# Fitting a nanobody to a helical face of a transglutaminase-like protein

The site on this transglutaminase-like superfamily protein posed a problem of mixed chemistry. Its helices displayed leucine and methionine, which favor burial, beside lysine and glutamate, which are costly to pull out of water without a partner. The binder, a 114-residue nanobody, had to accommodate both.

Target sequence: MAPEISERIKLFKMVRDIPYYIAVNEGEQGYECVTKPEMLSKLLRATGLKTRDIVCYFKWEDLSLPKKLLKISHDNPETHGYIEVFIPETNKWVKVDPNWDSRIDHPKIPIAEWDGLTDTKLAVIPIKTLSPEESTAFNSQDVGDEREKYMERNLQFFKALNKWLRSIRKPI

Starting nanobody: DVQLQESGGGLVQAGGSLRLSCAASGSSVFTILSGWWRQAPGKEREFVARIFIDGDAVLADSVKGRFTISIDSAENTLALQMNRLKPEDTAVYYCFAANGYDYWGQGTQVTVSS

Backbone model:
């Protein structure tokens, strides 16, 4: 395998396999659909690749989550971020989504694999996908106190999601 | 706030060796991908070497076989061993780390005289 391609796969796996976690306590670090694509984007750019942000909308109900979890109040639709990477070998932009970690042991959660050249699976089922320009604008917004209100509305759902994911992970 | 600081630069004769070191103040940042870039006067910054936390390294073709990159996790430092130096290695050398945030040092001058 060409060294450049193996490097892409390695960086993808390192970011993907940080356990997915939505920060729910003050000062806590999360590793989810905002943080993971941002980390991967920066790492791939450090190797000389071009990347761009993509934001999409999805419904939590369209994912194969337990019904008890889905009954907890949450925003719907929700936003999800991933990146596109420009592949010099094929002269194409490809989708790269490092969201769900591979320790999650559930047949209906789409754990992505990447060959360093083509699209990965996406972590969600998009109902609307923003253009790269719209996605950059979305990610640049100063949301002020809307962030705190968002977290308050979704806090119990995020706590339950984190707990459920922990319960279904394979041991290290 | 973490800052990276390079050391070990200076003047050396062609064929000589230098070891550059990069220390992080505060928390360790050499946790995913770290490396060295250099910039000669009037030229664009160019890649020299990078290393993953697991020890896998990539070196630029111009320095393969002469330079070695390493991380000392106990000392929280990144190092570049430069052997068989040539005048064309003369540049300011910058360390960098990427772990979800990008960190850059301020640079250290390496001058190789004939």
């Amino acid at each position: 395998m060409a060294p450049e391609i193996s490097e892409r796969i390695k960086l993808f796996k390192m970011v993907r396999d940080i356990p997915y976690y939505i920060a729910v306590n003050e000062g806590e670090q999360g590793y989810e659909c905002v943080t993971k694509p941002e980390m991967l984007s920066k790492l791939l750019r450090a190797t000389g690749l071009k990347t761009r942000d993509i934001v999409c909308y999805f419904k939590w109900e369209d994912l194969s989550l337990p019904k008890k979890l889905l009954k907890i109040s949450h925003d719907n639709p929700e936003t999800h971020g991933y990146i596109e990477v420009f592949i010099p070998e094929t002269n194409k932009w490809v989708k790269v989504d490092p969201n769900w970690d591979s320790r999650i042991d559930h047949p209906k959660i789409p754990i992505a694999e990447w060959d360093g050249l083509t699209d990965t699976k996406l972590a969600v089922i998009p109902i609307k996908t923003l253009s790269p320009e719209e996605s950059t604008a979305f990610n640049s917004q100063d949301v002020g106190d809307e962030r705190e209100k968002y977290m308050e509305r979704n806090l119990q759902f995020f706590k339950a999601l984190n707990k459920w994911l922990r319960s279904i992970r394979k041991p290290i | 706030d973490v800052q990276l600081q390079e050391s070990g630069g200076g003047l050396v004769q062609a064929g000589g060796s230098l070891r550059l070191s990069c220390a992080a103040s505060g928390s360790s940042v050499f946790t995913i991908l770290s490396g060295w870039w250099r910039q000669a006067p009037g030229k664009e910054r160019e890649f020299v070497a990078r290393i993953f936390i697991d020890g896998d390294a990539v070196l630029a073709d111009s320095v393969k076989g002469r330079f070695t990159i390493s991380i000392d996790s106990a000392e929280n430092t990144l190092a570049l061993q430069m052997n068989r130096l040539k005048p064309e290695d003369t540049a300011v050398y910058y360390c960098f780390a990427a772990n979800g945030y990008d960190y850059w040092g301020q640079g250290t001058q390496v001058t190789v005289s004939s």

No experimental measurements were used, and all structures and binding effects were computational predictions. Numbering runs sequentially along each chain, rather than by an antibody scheme.

In the starting model, CDR1 residue I32 rested against target M14 and L43. In CDR2, F52 lay across target E7, K10 and L11, while R50 formed a salt bridge with target E7 and touched T47. Binder D54 and D56 both paired with target K10, and F96 in CDR3 met target A46. Each variant was built on the best design so far, called the current lead, and compared with it.

## The CDR3 edge, CDR1 and CDR2

D102R was computed to be unfavorable. Binder D102 had only grazed target K42, and with arginine there the complex could not be modelled reliably. Placing a positive charge beside a lysine may have caused repulsion. The starting design remained the current lead.

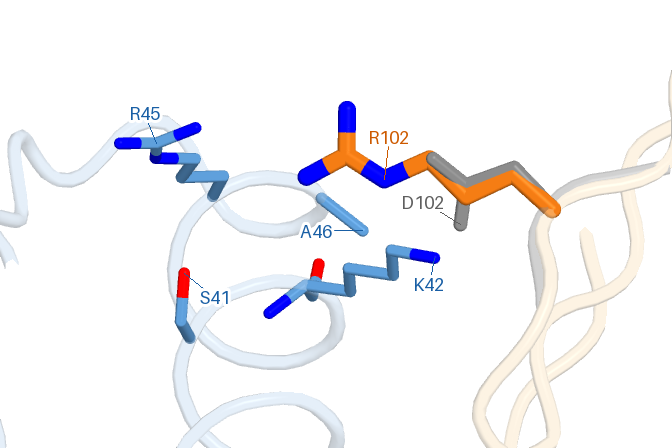
D102R is overlaid on the earlier pose near target K42, R45 and A46, with the old side chain gray, the new one orange and target residues blue. Each close-up shows one of several predicted models, with close polar atoms joined by dashes; the description keeps to bonds found in a majority of the models.

With L33K and D54E together, predicted affinity fell, and the lead was unchanged. Binder L33 had sat lightly against target L43, A46 and T47, and D54 had bridged to target K10. The variant's pose was uncertain. A charge beside a largely nonpolar patch could have been costly, as could a longer acid, but the two effects were not separated.

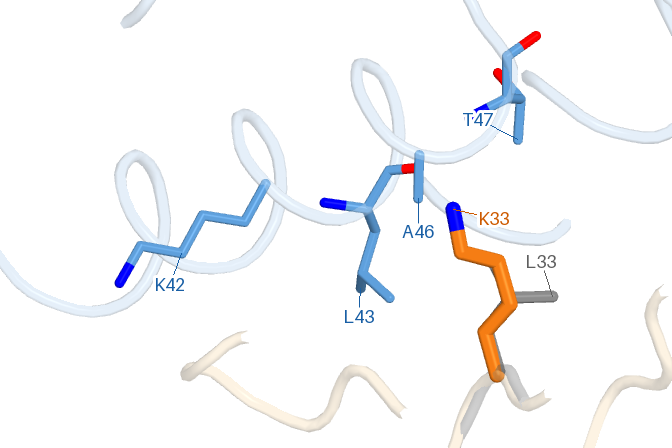
L33K is overlaid on the earlier pose beside target K42, L43, A46 and T47.

## CDR3 against the helix carrying target M39

N99G was predicted to be strongly advantageous and gave a new lead. The asparagine had brushed target M39, while glycine lay lightly against M39, K42 and L43. Elsewhere, binder L33 gained contact with target L11, and binder W37 with target G48. Glycine has no side chain and allows unusual backbone angles, so it may have let the loop settle closer to the helix.

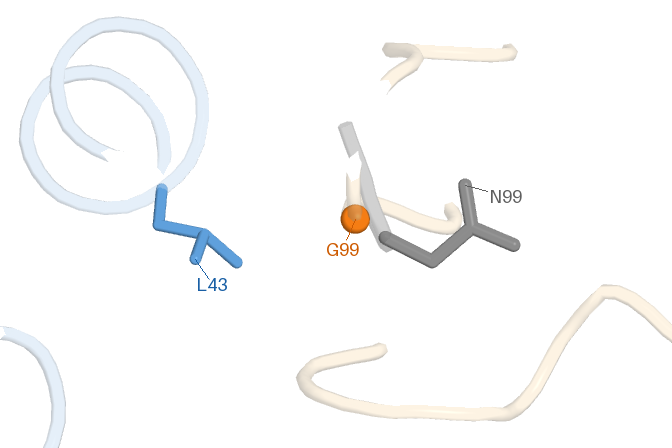
N99G is shown beside target L43.

Predicted affinity rose again with A98V and D102E, and both were carried forward. Binder A98 had barely reached target K42, L43 and A46, whereas valine pressed against K42 and L43. At binder position 102, contact with target K42 loosened, and the recently gained L33 and W37 contacts disappeared. Valine's extra methyl groups plausibly filled space against the leucine and the lysine's hydrocarbon stem, although neither swap was tested alone.

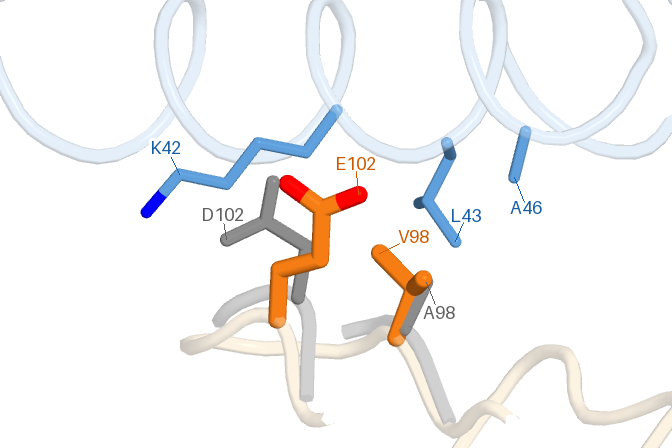
A98V and D102E are shown with target K42, L43 and A46.

## CDR2 against the helix carrying target E7

The pair R50K and D54E was computed to be highly unfavorable and was dropped. The lead's salt bridges, from binder R50 to target E7 and binder D54 to target K10, could not be assessed in the variant's unreliable model. Both swaps preserved charge, which suggested that reach or hydrogen-bond geometry mattered at one or both positions.

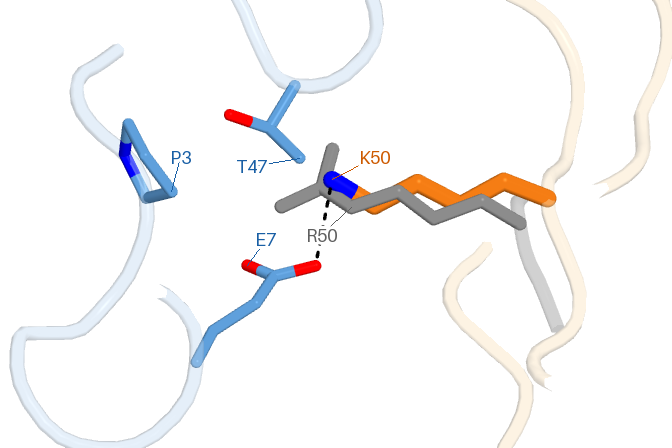
R50K is shown with target P3, E7 and T47.

F52L with F96Y was predicted to be tolerated, without displacing the current lead. Binder F52 had covered target E7, K10, L11 and M14, and leucine retained only K10 and L11. Binder position 96 grazed target A46 with either ring. Binder I32 lost target M14, while L33 regained target L11. These changes may have offset one another, and an aromatic ring at position 52 did not appear essential.

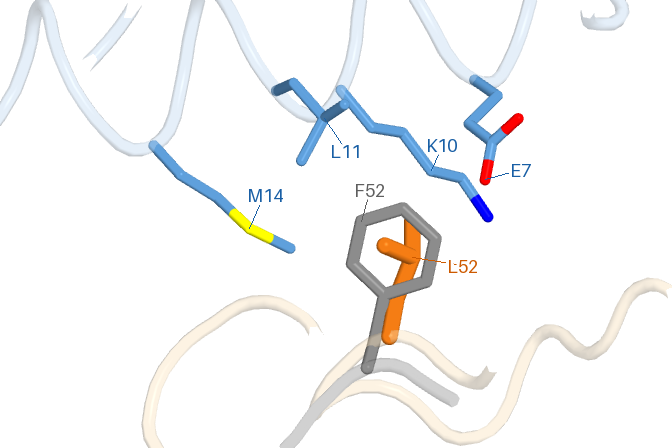
F52L is shown against target E7, K10, L11 and M14.

## The CDR3 turn and its partners across the interface

Predicted affinity fell steeply with I32V and G99M, which were discarded. Binder I32 had nestled against target M14 and L43, with G99 just touching target M39. No dependable pose emerged for the variant. Valine may have left a gap in the nonpolar packing, or methionine may have crowded the turn.

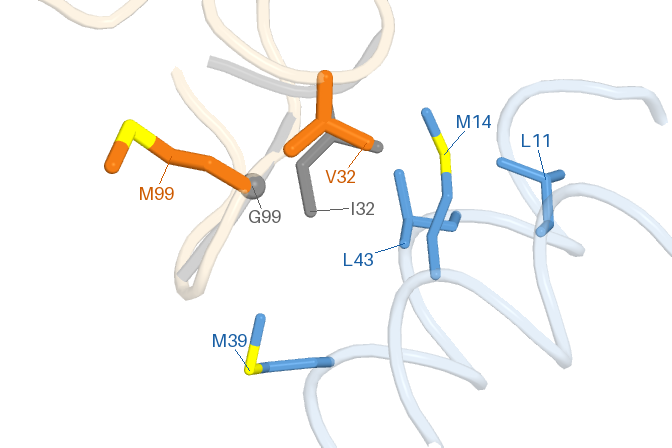
I32V and G99M are shown with target L11, M14, M39 and L43.

G99V combined with E102R was predicted to be severely damaging, so the lead stood. Binder G99 and E102 had made only light contact with target M39 and K42, respectively, and the new arrangement was uncertain. Branched valine could have strained a backbone suited to glycine, while arginine repeated the charge reversal already disfavored at position 102.

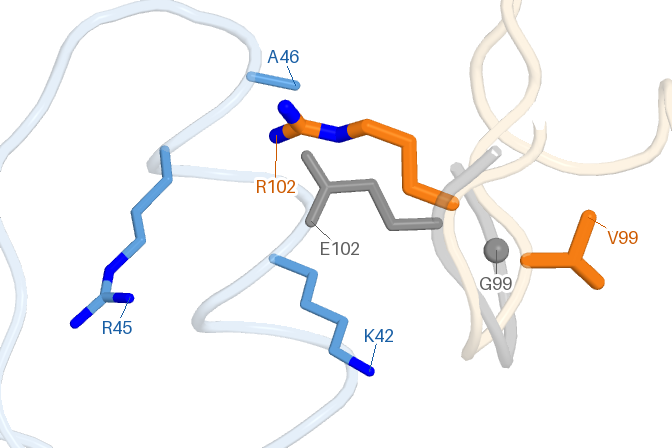
E102R and G99V are shown with target K42, R45 and A46.

D54K and E102Q were together computed to be very unfavorable and were not kept. Binder D54 had paired with target K10, and E102 had lain near target K42. The variant could not be placed with confidence. Reversing one acid and neutralizing the other probably worsened the electrostatic match to these lysines, though their shares were unknown.

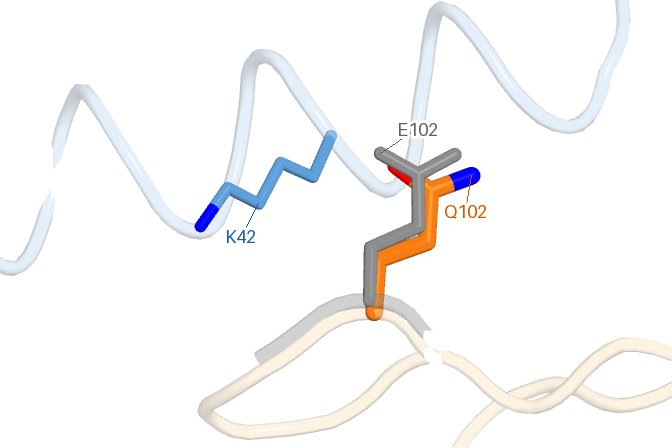
E102Q is shown near target K42.

For R50H with G99H, predicted affinity dropped sharply, leaving the lead in place. Binder R50's contacts with target E7 and T47, and G99's light touch on target M39, gave way to an ill-defined pose. Histidine is shorter than arginine and mostly neutral at physiological pH, so it was probably a poor partner for the glutamate. At position 99, its ring may have been too bulky.

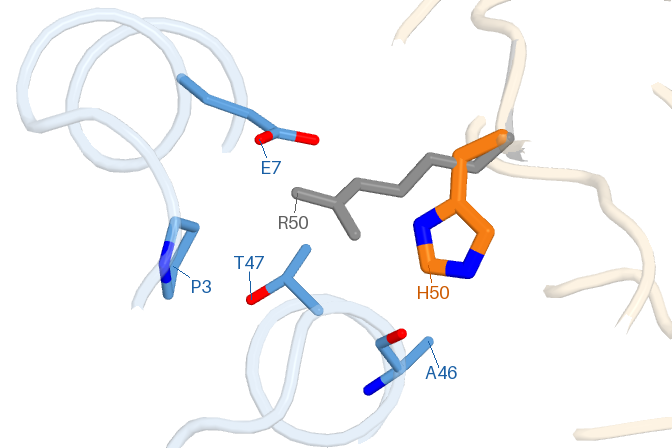
R50H is overlaid on the earlier pose near target P3, E7, A46 and T47.

## The target Q29 loop and the nonpolar surface

I53P with G100L was predicted to be advantageous, and this variant became the current lead. Binder position 53 skimmed target M14 both before and after. Binder G100 had scarcely met target M39, but leucine packed against both M39 and Q29. Binder L33 also traded target L43 for L11. The added nonpolar contact offered a plausible explanation, although proline may have helped by stiffening CDR2.

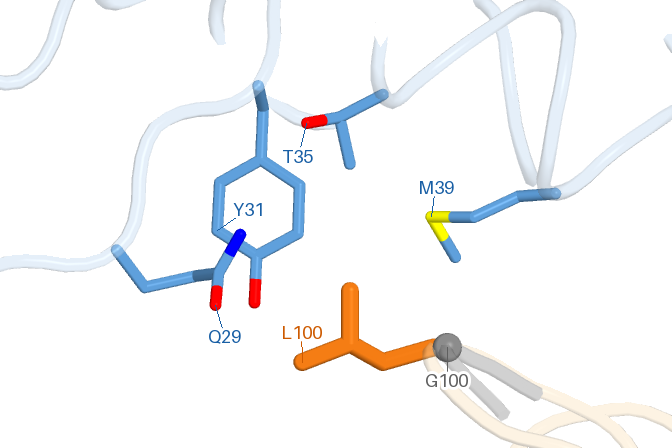
G100L is shown among target Q29, Y31, T35 and M39.

Combining L33Q and L100F was computed to be strongly unfavorable, and both leucines were retained. Binder L33 had rested on target L11, and L100 on target Q29 and M39, but the variant's contacts were uncertain. Glutamine may have been too polar for its neighbor, or the rigid phenyl ring may have fitted poorly where leucine had sat.

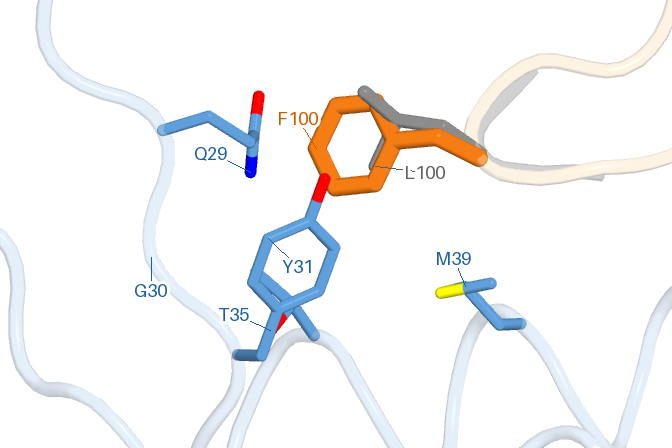
L100F is shown among target Q29, G30, Y31, T35 and M39.

Predicted affinity fell a long way with F52E and V98E, and the lead held. Binder F52 had spanned target E7, K10, L11 and M14, while V98 had met target K42 and L43. The variant yielded no trustworthy pose. Although each glutamate had a target lysine nearby, the likely cost of burying charge against leucine may have outweighed any attraction.

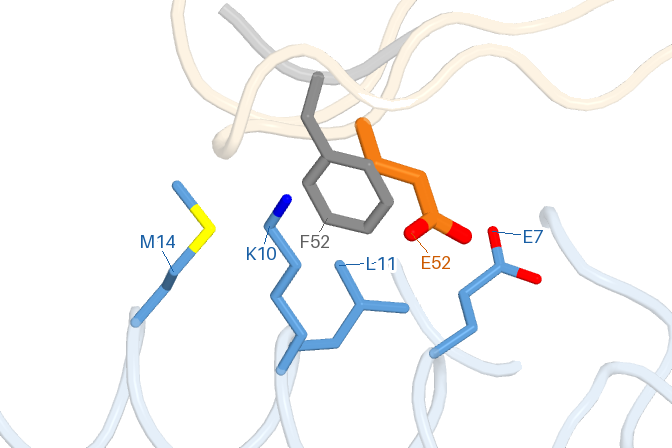
F52E is overlaid on the earlier pose against target E7, K10, L11 and M14.

## Positions facing target K42 and E7

On its own, E102L was predicted to be damaging and was not adopted. Glutamate and leucine each made only glancing contact with target K42, so packing did not explain the difference. Loss of a longer-range attraction to the lysine was a reasonable inference, consistent with the earlier arginine result.

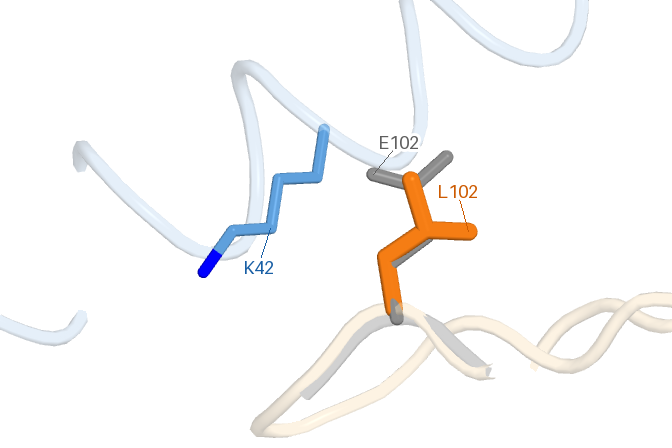
E102L is shown near target K42.

R50F was computed to be highly unfavorable, and arginine stayed. Binder R50 had bridged to target E7 and leaned on T47, whereas the phenylalanine variant had no reliable pose. This swap isolated position 50, and the loss probably reflected a ring that offered the glutamate neither charge nor hydrogen-bond donors.

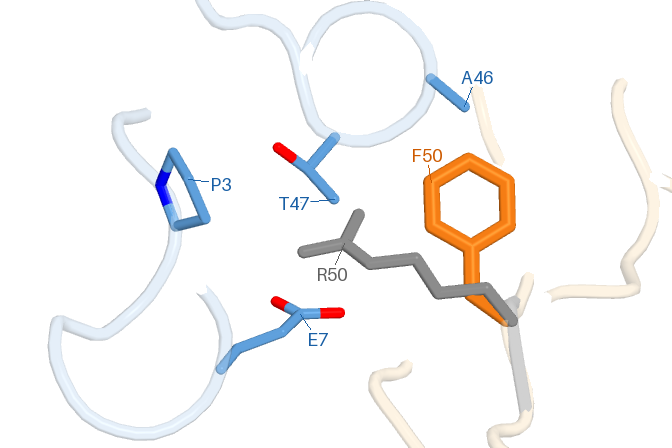
R50F is overlaid on the earlier pose near target P3, E7, A46 and T47.

## What the target favored

The best design carried I53P, A98V, N99G, G100L and D102E. Its predicted affinity was far above that of the start, and its interface was modelled with confidence.

Final nanobody: DVQLQESGGGLVQAGGSLRLSCAASGSSVFTILSGWWRQAPGKEREFVARIFPDGDAVLADSVKGRFTISIDSAENTLALQMNRLKPEDTAVYYCFAVGLYEYWGQGTQVTVSS

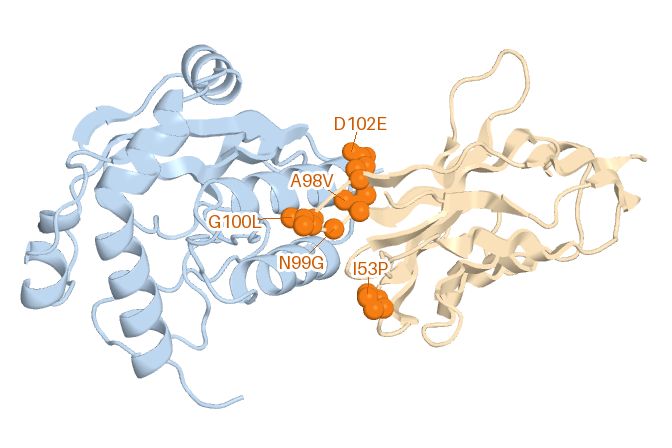
The whole final complex is shown with the target pale blue, the binder pale orange and side chains that differ from the start as orange spheres.

The predictions favored a nonpolar center, with binder I32 against target M14 and L43, L33 against target L11, and F52 across target E7, K10, L11 and M14. Leucine was tolerated at position 52 alongside F96Y. In CDR3, they favored medium-sized aliphatic residues, V98 against target K42 and L43 and L100 against target Q29 and M39, with glycine between them.

Around that center, the predictions favored complementary charges: binder R50 for target E7, D54 and the unvaried D56 for target K10, and an acid at position 102 near target K42. They argued against replacing R50, removing that acid, enlarging G99 or putting polar groups into the nonpolar contacts. The warnings about R50, position 102 and, through N99G, position 99 had support from single swaps, while the rest depended on paired swaps and were less certain.